The target was the RNA polymerase sigma-70 factor from Butyricimonas.

Target sequence: MPRGSKHIHFTNGESIIFDEYFRSNFNKFVAFTSRFLVDTQQGEDVVQDTFVQMWETADLTFESEPALSAYMYRVIRNRILNDLKHLKIQEKYNERMRREMESESFLVKSVWDEETRHLLYKAIDTLTPQCKEVIRYHLEGKKNQEIAELMEISIVTVKSHKMVAYRQLRESLSKIIFCLFLTSLH

Starting minibinder: DFSFEDILFDDEFDVALFDYLLFRSRGNPERARRARRRLSAYFRRQIRRLRRSGNTDGARLLLRFYRFLL

Computed backbone of the complex, before any changes:
């Protein structure tokens, strides 16, 4: 990945550092590719190539950071669709899947899924250490009793940490998640 | 006036929604399916409640979100 002091500019006069945008968003875009591609390395390559192309562009100006993200998702999807057109092994399945993947509704849902996923994990990072650890064990499939034993705390405390964590996620995310849905309606 | 916020501040909704979104993203399909069923049941109850109270606009919006999400 090329590095530099390059900036991405917004029409409101603000800017962000290209390298910081790349580091903050790379994994989100790679996760998005998994909706189209089984091969994780292929997804990483597509996203990397997209960022290289942006770095080589002389003037990076967008209306806003959300507009930049929408541009990125569309470029990545279009590149994947081109790659899939060259796959002949499963032409029947690829044709039907490709038609679904070309739909605007599939793009909107896929973007919504990855944006909400990204926001959820960022919000989890802001939880207290004990709340975060309870959520991590919960996501690993551990039951409240197992979590209590592993953390050497009571089941009541485990349940309390879960509820605090979920309430905090609601406070930071629920309106944003719903608003993203509303903007997806025509 | 109905507000979708009444649902968004419900602890049962928080648990069902965030479990579904998190387990789906983690690739745990069994737990995602369980959370999906809980969330679906929650949506159906709230849509029915909104219809019975005469809030057809709220019910339609919630139904669209339900179909979009699940």
């Amino acid at each position: 990945m090329p590095r530099g002091s390059k900036h991405i500019h917004f029409t409101n006069g603000e800017s962000i550092i290209f390298d910081e945008y790349f580091r903050s968003n790379f994994n989100k875009f790679v996760a998005f590719t998994s909706r189209f591609l089984v091969d994780t390395q292929q997804g990483e390559d597509v996203v990397q190539d997209t960022f290289v192309q942006m770095w080589e562009t002389a003037d990076l100006t967008f209306e806003s950071e959300p507009a930049l993200s929408a541009y990125m998702y569309r470029v990545i999807r279009n590149r994947i669709l081109n790659d899939l057109k060259h796959l002949k092994i499963q032409e029947k399945y690829n044709e039907r899947m490709r038609r679904e993947m070309e739909s605007e509704s599939f793009l909107v849902k896929s973007v919504w899924d990855e944006e909400t996923r990204h926001l959820l994990y960022k919000a989890i990072d802001t939880l207290t250490p004990q709340c975060k650890e309870v959520i991590r064990y919960h996501l690993e499939g551990k039951k409240n009793q197992e979590i209590a034993e592993l953390m050497e705390i009571s089941i009541v405390t485990v349940k309390s940490h879960k509820m605090v964590a979920y309430r905090q996620l609601r406070e930071s995310l629920s309106k944003i998640i719903f608003c993203l849905f509303l903007t997806s309606l025509h | 006036d109905f507000s979708f916020e009444d649902i968004l501040f419900d602890d049962e909704f928080d648990v069902a929604l965030f479990d579904y979104l998190l387990f789906r993203s983690r690739g745990n399909p069994e737990r995602a399916r369980r959370a999906r069923r809980r969330l679906s049941a929650y949506f159906r109850r709230q849509i029915r409640r909104l219809r019975r109270s005469g809030n057809t606009d709220g019910a339609r919006l919630l139904l669209r979100f339900y179909r979009f999400l699940l």

All structures and binding outcomes here were predicted computationally, not measured.

The first step made two mutations in the binder, E5->D and D14->F. E5, in helix 1, had formed a salt bridge with the target's K175, and D14, in helix 2, with R170. The bottom line was improved predicted binding, and this design became the incumbent. D5 made no steady contact, but F14 settled against the target's Y166, L169, R170 and I177. Covering this largely hydrophobic patch probably outweighed the lost salt bridges, though neither mutation was tried alone.

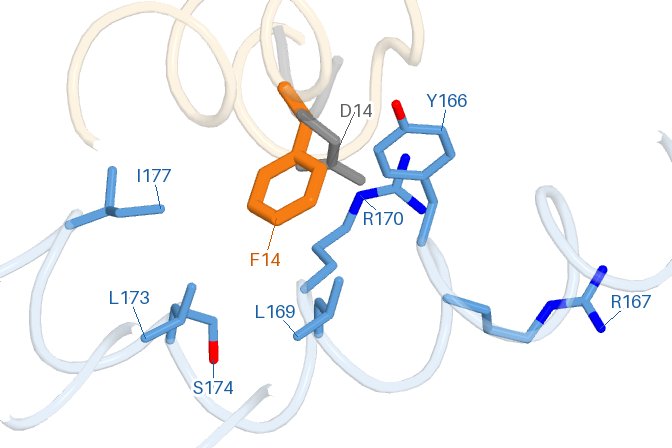
D14->F, with the old side chain in gray, the new one in orange, and target residues including Y166, L169, R170 and I177 in blue. Throughout, dashed lines are the polar contacts of just the one model drawn; the text counts only contacts that most of the models share.

Next came F9->L and D10->F. F9 had rested on the target's R170, which the loop residue D10 only grazed. The pair was a large loss for predicted binding. L9 reached the target's R170 and S174, F10 still hardly met R170, and the binder's F4 lost the target's I177 and F178. That lost packing may have contributed.

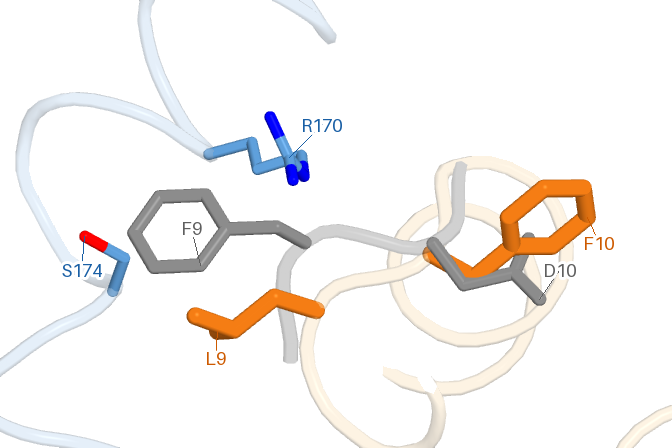
F9->L and D10->F near the target's R170 and S174, with the old binder laid onto the new pose.

Step three combined F9->G with L61->M in helix 4, replacing residues that touched the target's R170 and L185, respectively. In the prediction, this variant seemed to bind about as strongly as the incumbent, which stayed. G9 hydrogen-bonded to R170 through its backbone, and M61 added the target's F181. The ring at position 9 looked dispensable, unless methionine was compensating.

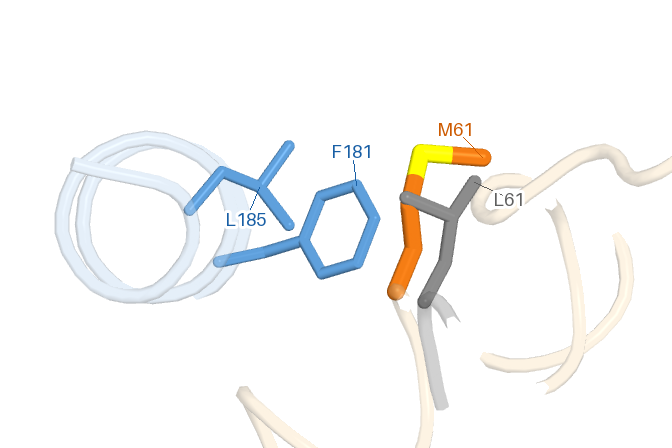
L61->M beside the target's F181 and L185.

L8->Q, L17->F and R64->I followed. On the target, L8 had contacted R170, S174 and I177, L17 had touched I177, and R64 had hydrogen-bonded to the backbone of L185. The net result was poorer predicted binding. F17 spread across the target's L173, I176, I177 and L180, but Q8 lost steady contact and I64 only brushed S184. The larger ring apparently could not repay those losses.

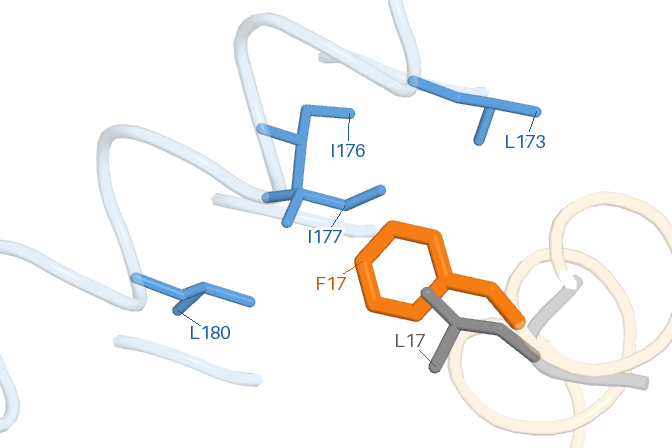
L17->F among the target's L173, I176, I177 and L180.

Step five made D19->R and R26->F in helix 2. D19 had hydrogen-bonded to the target's H138, while R26 scarcely reached Y121. These mutations were a heavy loss for modelled binding. F26 lay against the target's R117 and Y121, but R19 merely skimmed H138 and L139. A long, positive arginine was probably a poor substitute for a short hydrogen-bond acceptor.

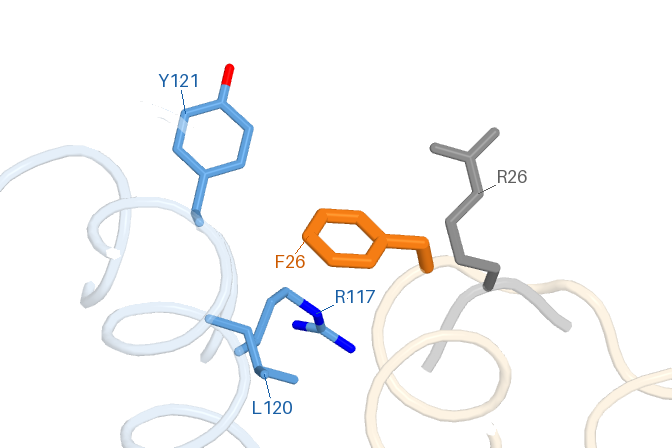
R26->F near the target's R117, L120 and Y121.

Then came L21->I, R31->F and L61->N, at positions that touched the target's T116, G141 and L185, respectively. The variant appeared, by computation, to bind less strongly than the incumbent. All three kept their partners, while I21 added the target's W112 and N61 added F181. The contacts did not readily explain the decline, although polar asparagine may have suited its greasy neighbors poorly.

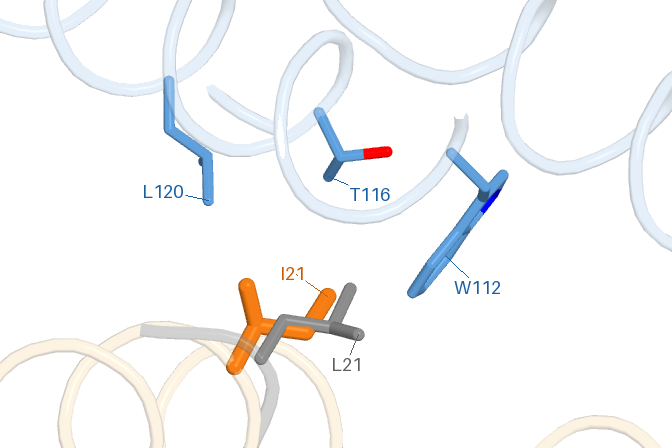
L21->I beside the target's W112, T116 and L120.

Step seven paired D10->E with F65->Y. D10 had grazed the target's R170, and F65, in helix 4, had nestled against L180, F181 and S184. The upshot was weaker predicted binding. The binder shifted, E10 had no steady contact, and Y65 touched the target's F181 and L185. Perhaps the added hydroxyl was hard to accommodate on this mostly nonpolar surface.

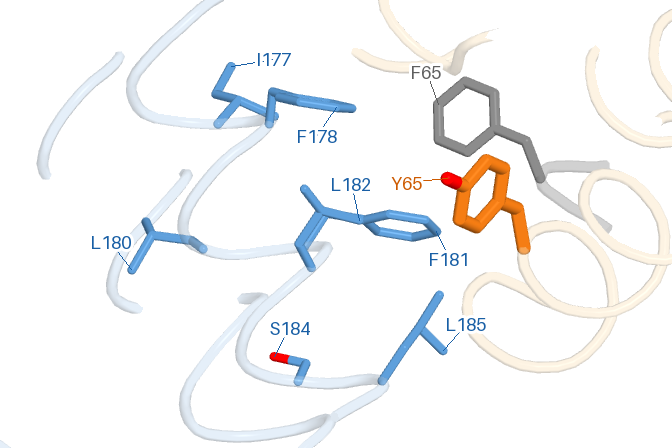
F65->Y with target residues including L180, F181, S184 and L185.

F4->M and G58->E came next. F4, in helix 1, had covered the target's I177, F178 and F181, whereas G58, in helix 4, had no steady partner. The combination was a loss for computed binding. M4 retained only F181, and E58 remained off the interface. Flexible methionine likely covered the patch less well than a broad ring.

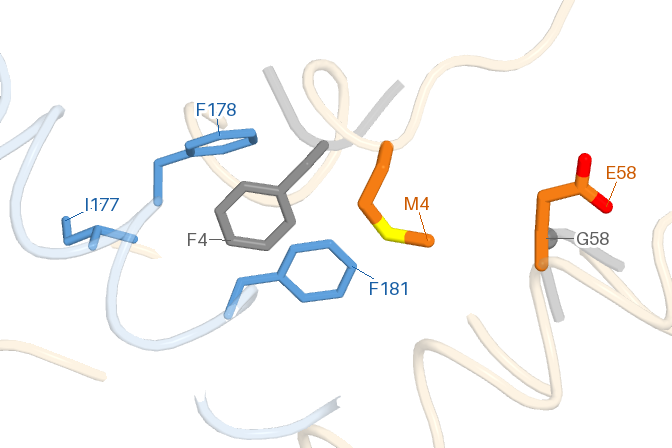
F4->M and G58->E, shown with the target's I177, F178 and F181.

Step nine tried L8->T and F14->M. L8 had contacted the target's R170, S174 and I177, and F14 had sat among Y166, L169, R170 and I177. This variant was predicted to bind far less strongly than the incumbent. T8 disengaged, and M14 traded Y166 and L169 for the target's L173 and S174. As with glutamine, a polar residue at position 8 seemed unable to replace leucine, and losing the ring at 14 may have compounded the damage.

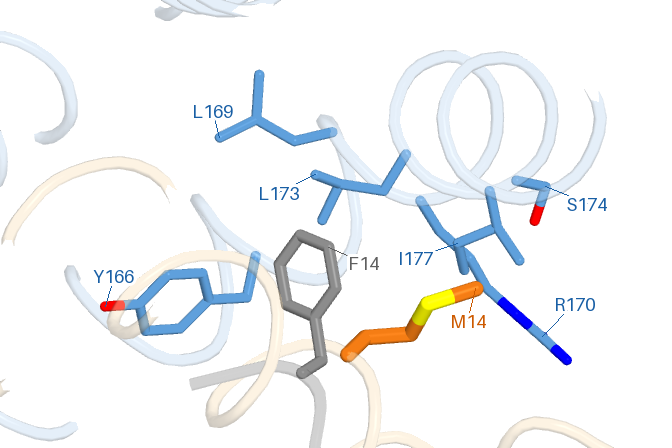
F14->M among the target's Y166, L169, R170, L173, S174 and I177.

The next mutations were D19->V and R31->T. D19 had hydrogen-bonded to the target's H138, and R31, in helix 3, had leaned on G141. The bottom line was poorer expected binding. V19 only brushed the target's L139, and T31 had no lasting contact. Valine's side chain cannot hydrogen-bond, and threonine was probably too short to reach.

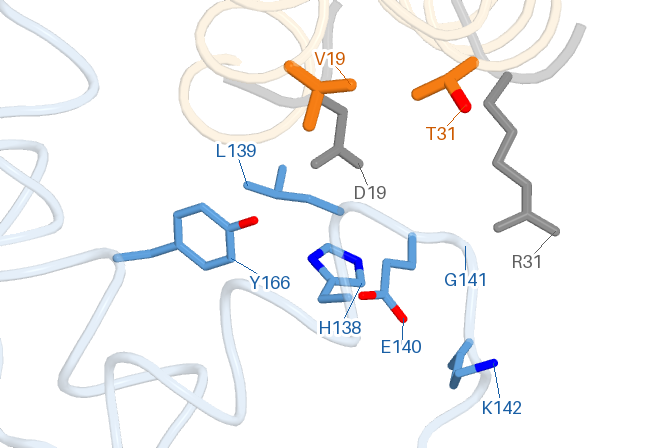
D19->V and R31->T near target residues including H138, L139 and G141.

Step eleven combined F14->I, L21->D and F65->M. On the target, F14 had occupied the patch around Y166 and L169, L21 had touched T116, and F65 had met L180, F181 and S184. The trio was a major loss for predicted binding. The binder could not be placed reliably, so there were no contacts to interpret. Removing two rings while charging a nonpolar position plausibly cost too much hydrophobic surface.

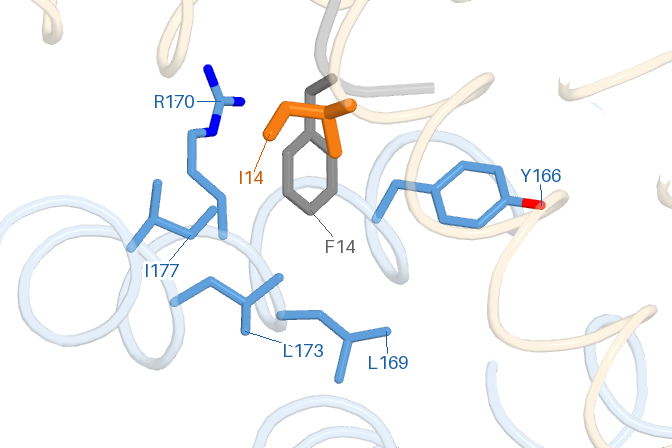
F14->I, shown with the target's Y166, L169, R170, L173 and I177.

V15->T, S25->D and R26->V all fell in helix 2. V15 had touched the target's Y166, S25 had rested on R117, and R26 had grazed Y121. In the model, this variant seemed to bind more strongly than the incumbent, and it took over. D25 formed a salt bridge with R117 and a hydrogen bond with Y121, T15 added the target's M163, and V26 stayed marginal. The binder's D11 also regained a salt bridge with the target's R167. Better charge pairing was a likely reason, though no mutation was isolated.

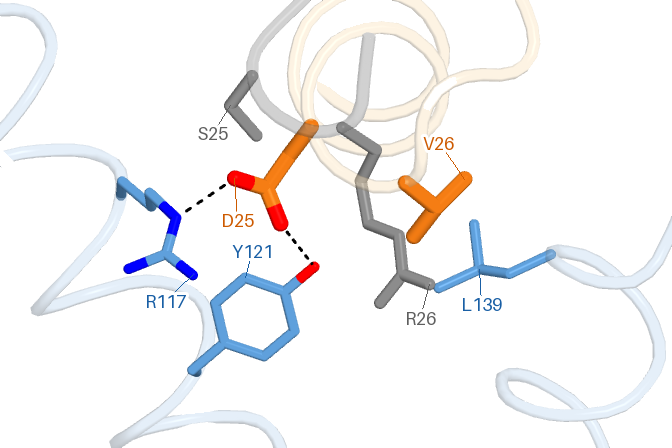
S25->D and R26->V beside the target's R117, Y121 and L139.

On that new incumbent, step thirteen made F4->Y and L69->Q. F4 had covered the target's I177, F178 and F181, and L69, in helix 4, had touched W112. The net effect was poorer modelled binding. Y4 lost I177, while Q69 stayed on W112. Both mutations put polar groups near hydrophobic partners, where shedding water was probably costly.

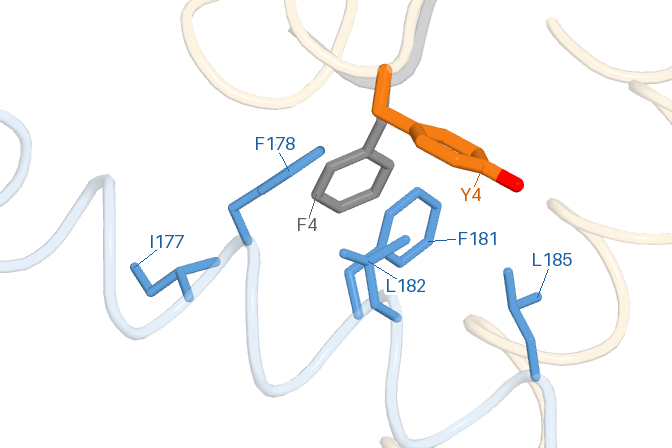
F4->Y with target residues including I177, F178 and F181.

F9->K and L22->A followed. F9 had lain against the target's R170 and hydrogen-bonded to it through the backbone, and L22, in helix 2, had touched L120 and L139. The pair was a gain for predicted binding and was carried forward. K9 hardly met R170, while A22 kept both partners. The binder's F14 gained the target's L169 and L173, and its F18 gained I124. The smaller alanine may have let helix 2 seat its rings better, although lysine could also have contributed.

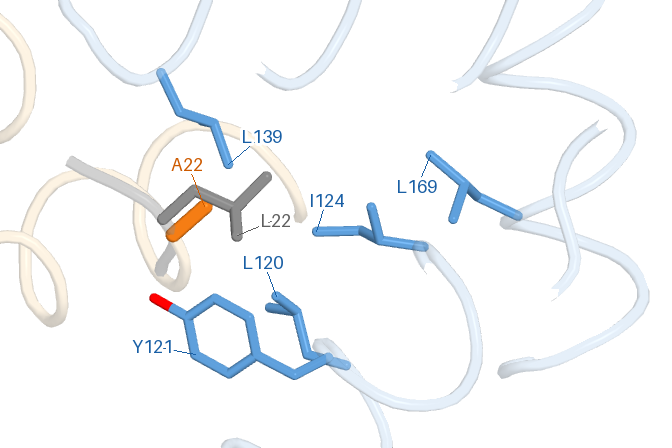
L22->A among target residues including L120, I124 and L139.

Step fifteen tried F14->Y and D19->N. F14 had contacted the target's Y166, L169, R170, L173 and I177, and D19 had hydrogen-bonded to H138 and Y166. By prediction, the variant appeared to bind far less strongly than the incumbent. Y14 kept only R170, N19 bonded only to H138, and the binder's F2 and F4 lost the target's F181. A hydroxyl may have been unwelcome in the hydrophobic site, though its cost could not be separated from that of neutralizing D19.

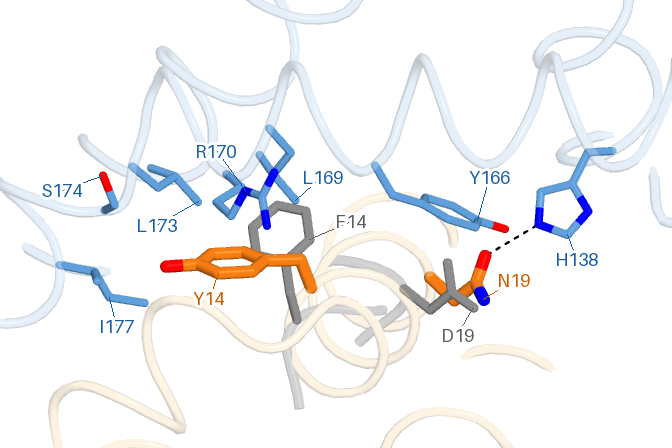
F14->Y and D19->N near target residues including H138, Y166 and R170.

The best design overall came from step fourteen and carried E5->D, F9->K, D14->F, V15->T, L22->A, S25->D and R26->V. It was predicted to bind far better than the start, with a confidently modelled interface.

Final sequence: DFSFDDILKDDEFFTALFDYLAFRDVGNPERARRARRRLSAYFRRQIRRLRRSGNTDGARLLLRFYRFLL

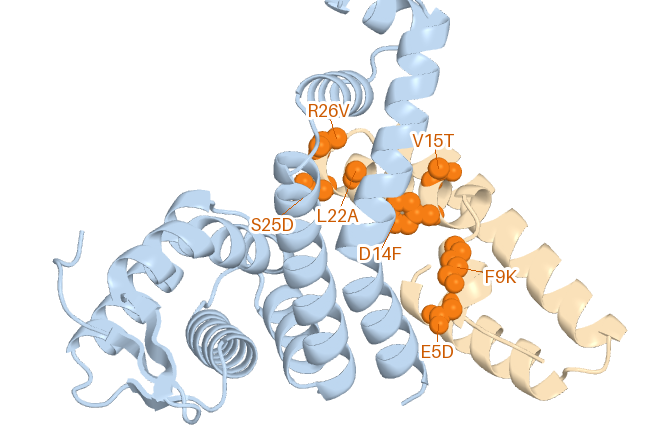
The whole final complex, with the target in pale blue, the binder in pale orange, and side chains that differ from the start as orange spheres.

For this target, the predictions favored a hydrophobic center on the binder's helix 2: F14 against the target's Y166, L169, L173 and I177, F18 reaching L120, I124 and I135, and a small residue nearby at binder position 22. They also favored nonpolar side chains, the binder's F4, L8 and F65, over the target's stretch from S174 to S184. Around this packing, the preferred design had short acids, with D19 facing the target's H138 and Y166 and D25 facing R117 and Y121, while its long R31 and R64 reached the target's backbone.

The predictions argued against polar residues at binder position 8, replacing D19, and swapping the phenylalanines at 4, 14 or 65, even for tyrosine or methionine. Because every step changed several residues, these preferences were best supported where different substitutions at one position pointed the same way.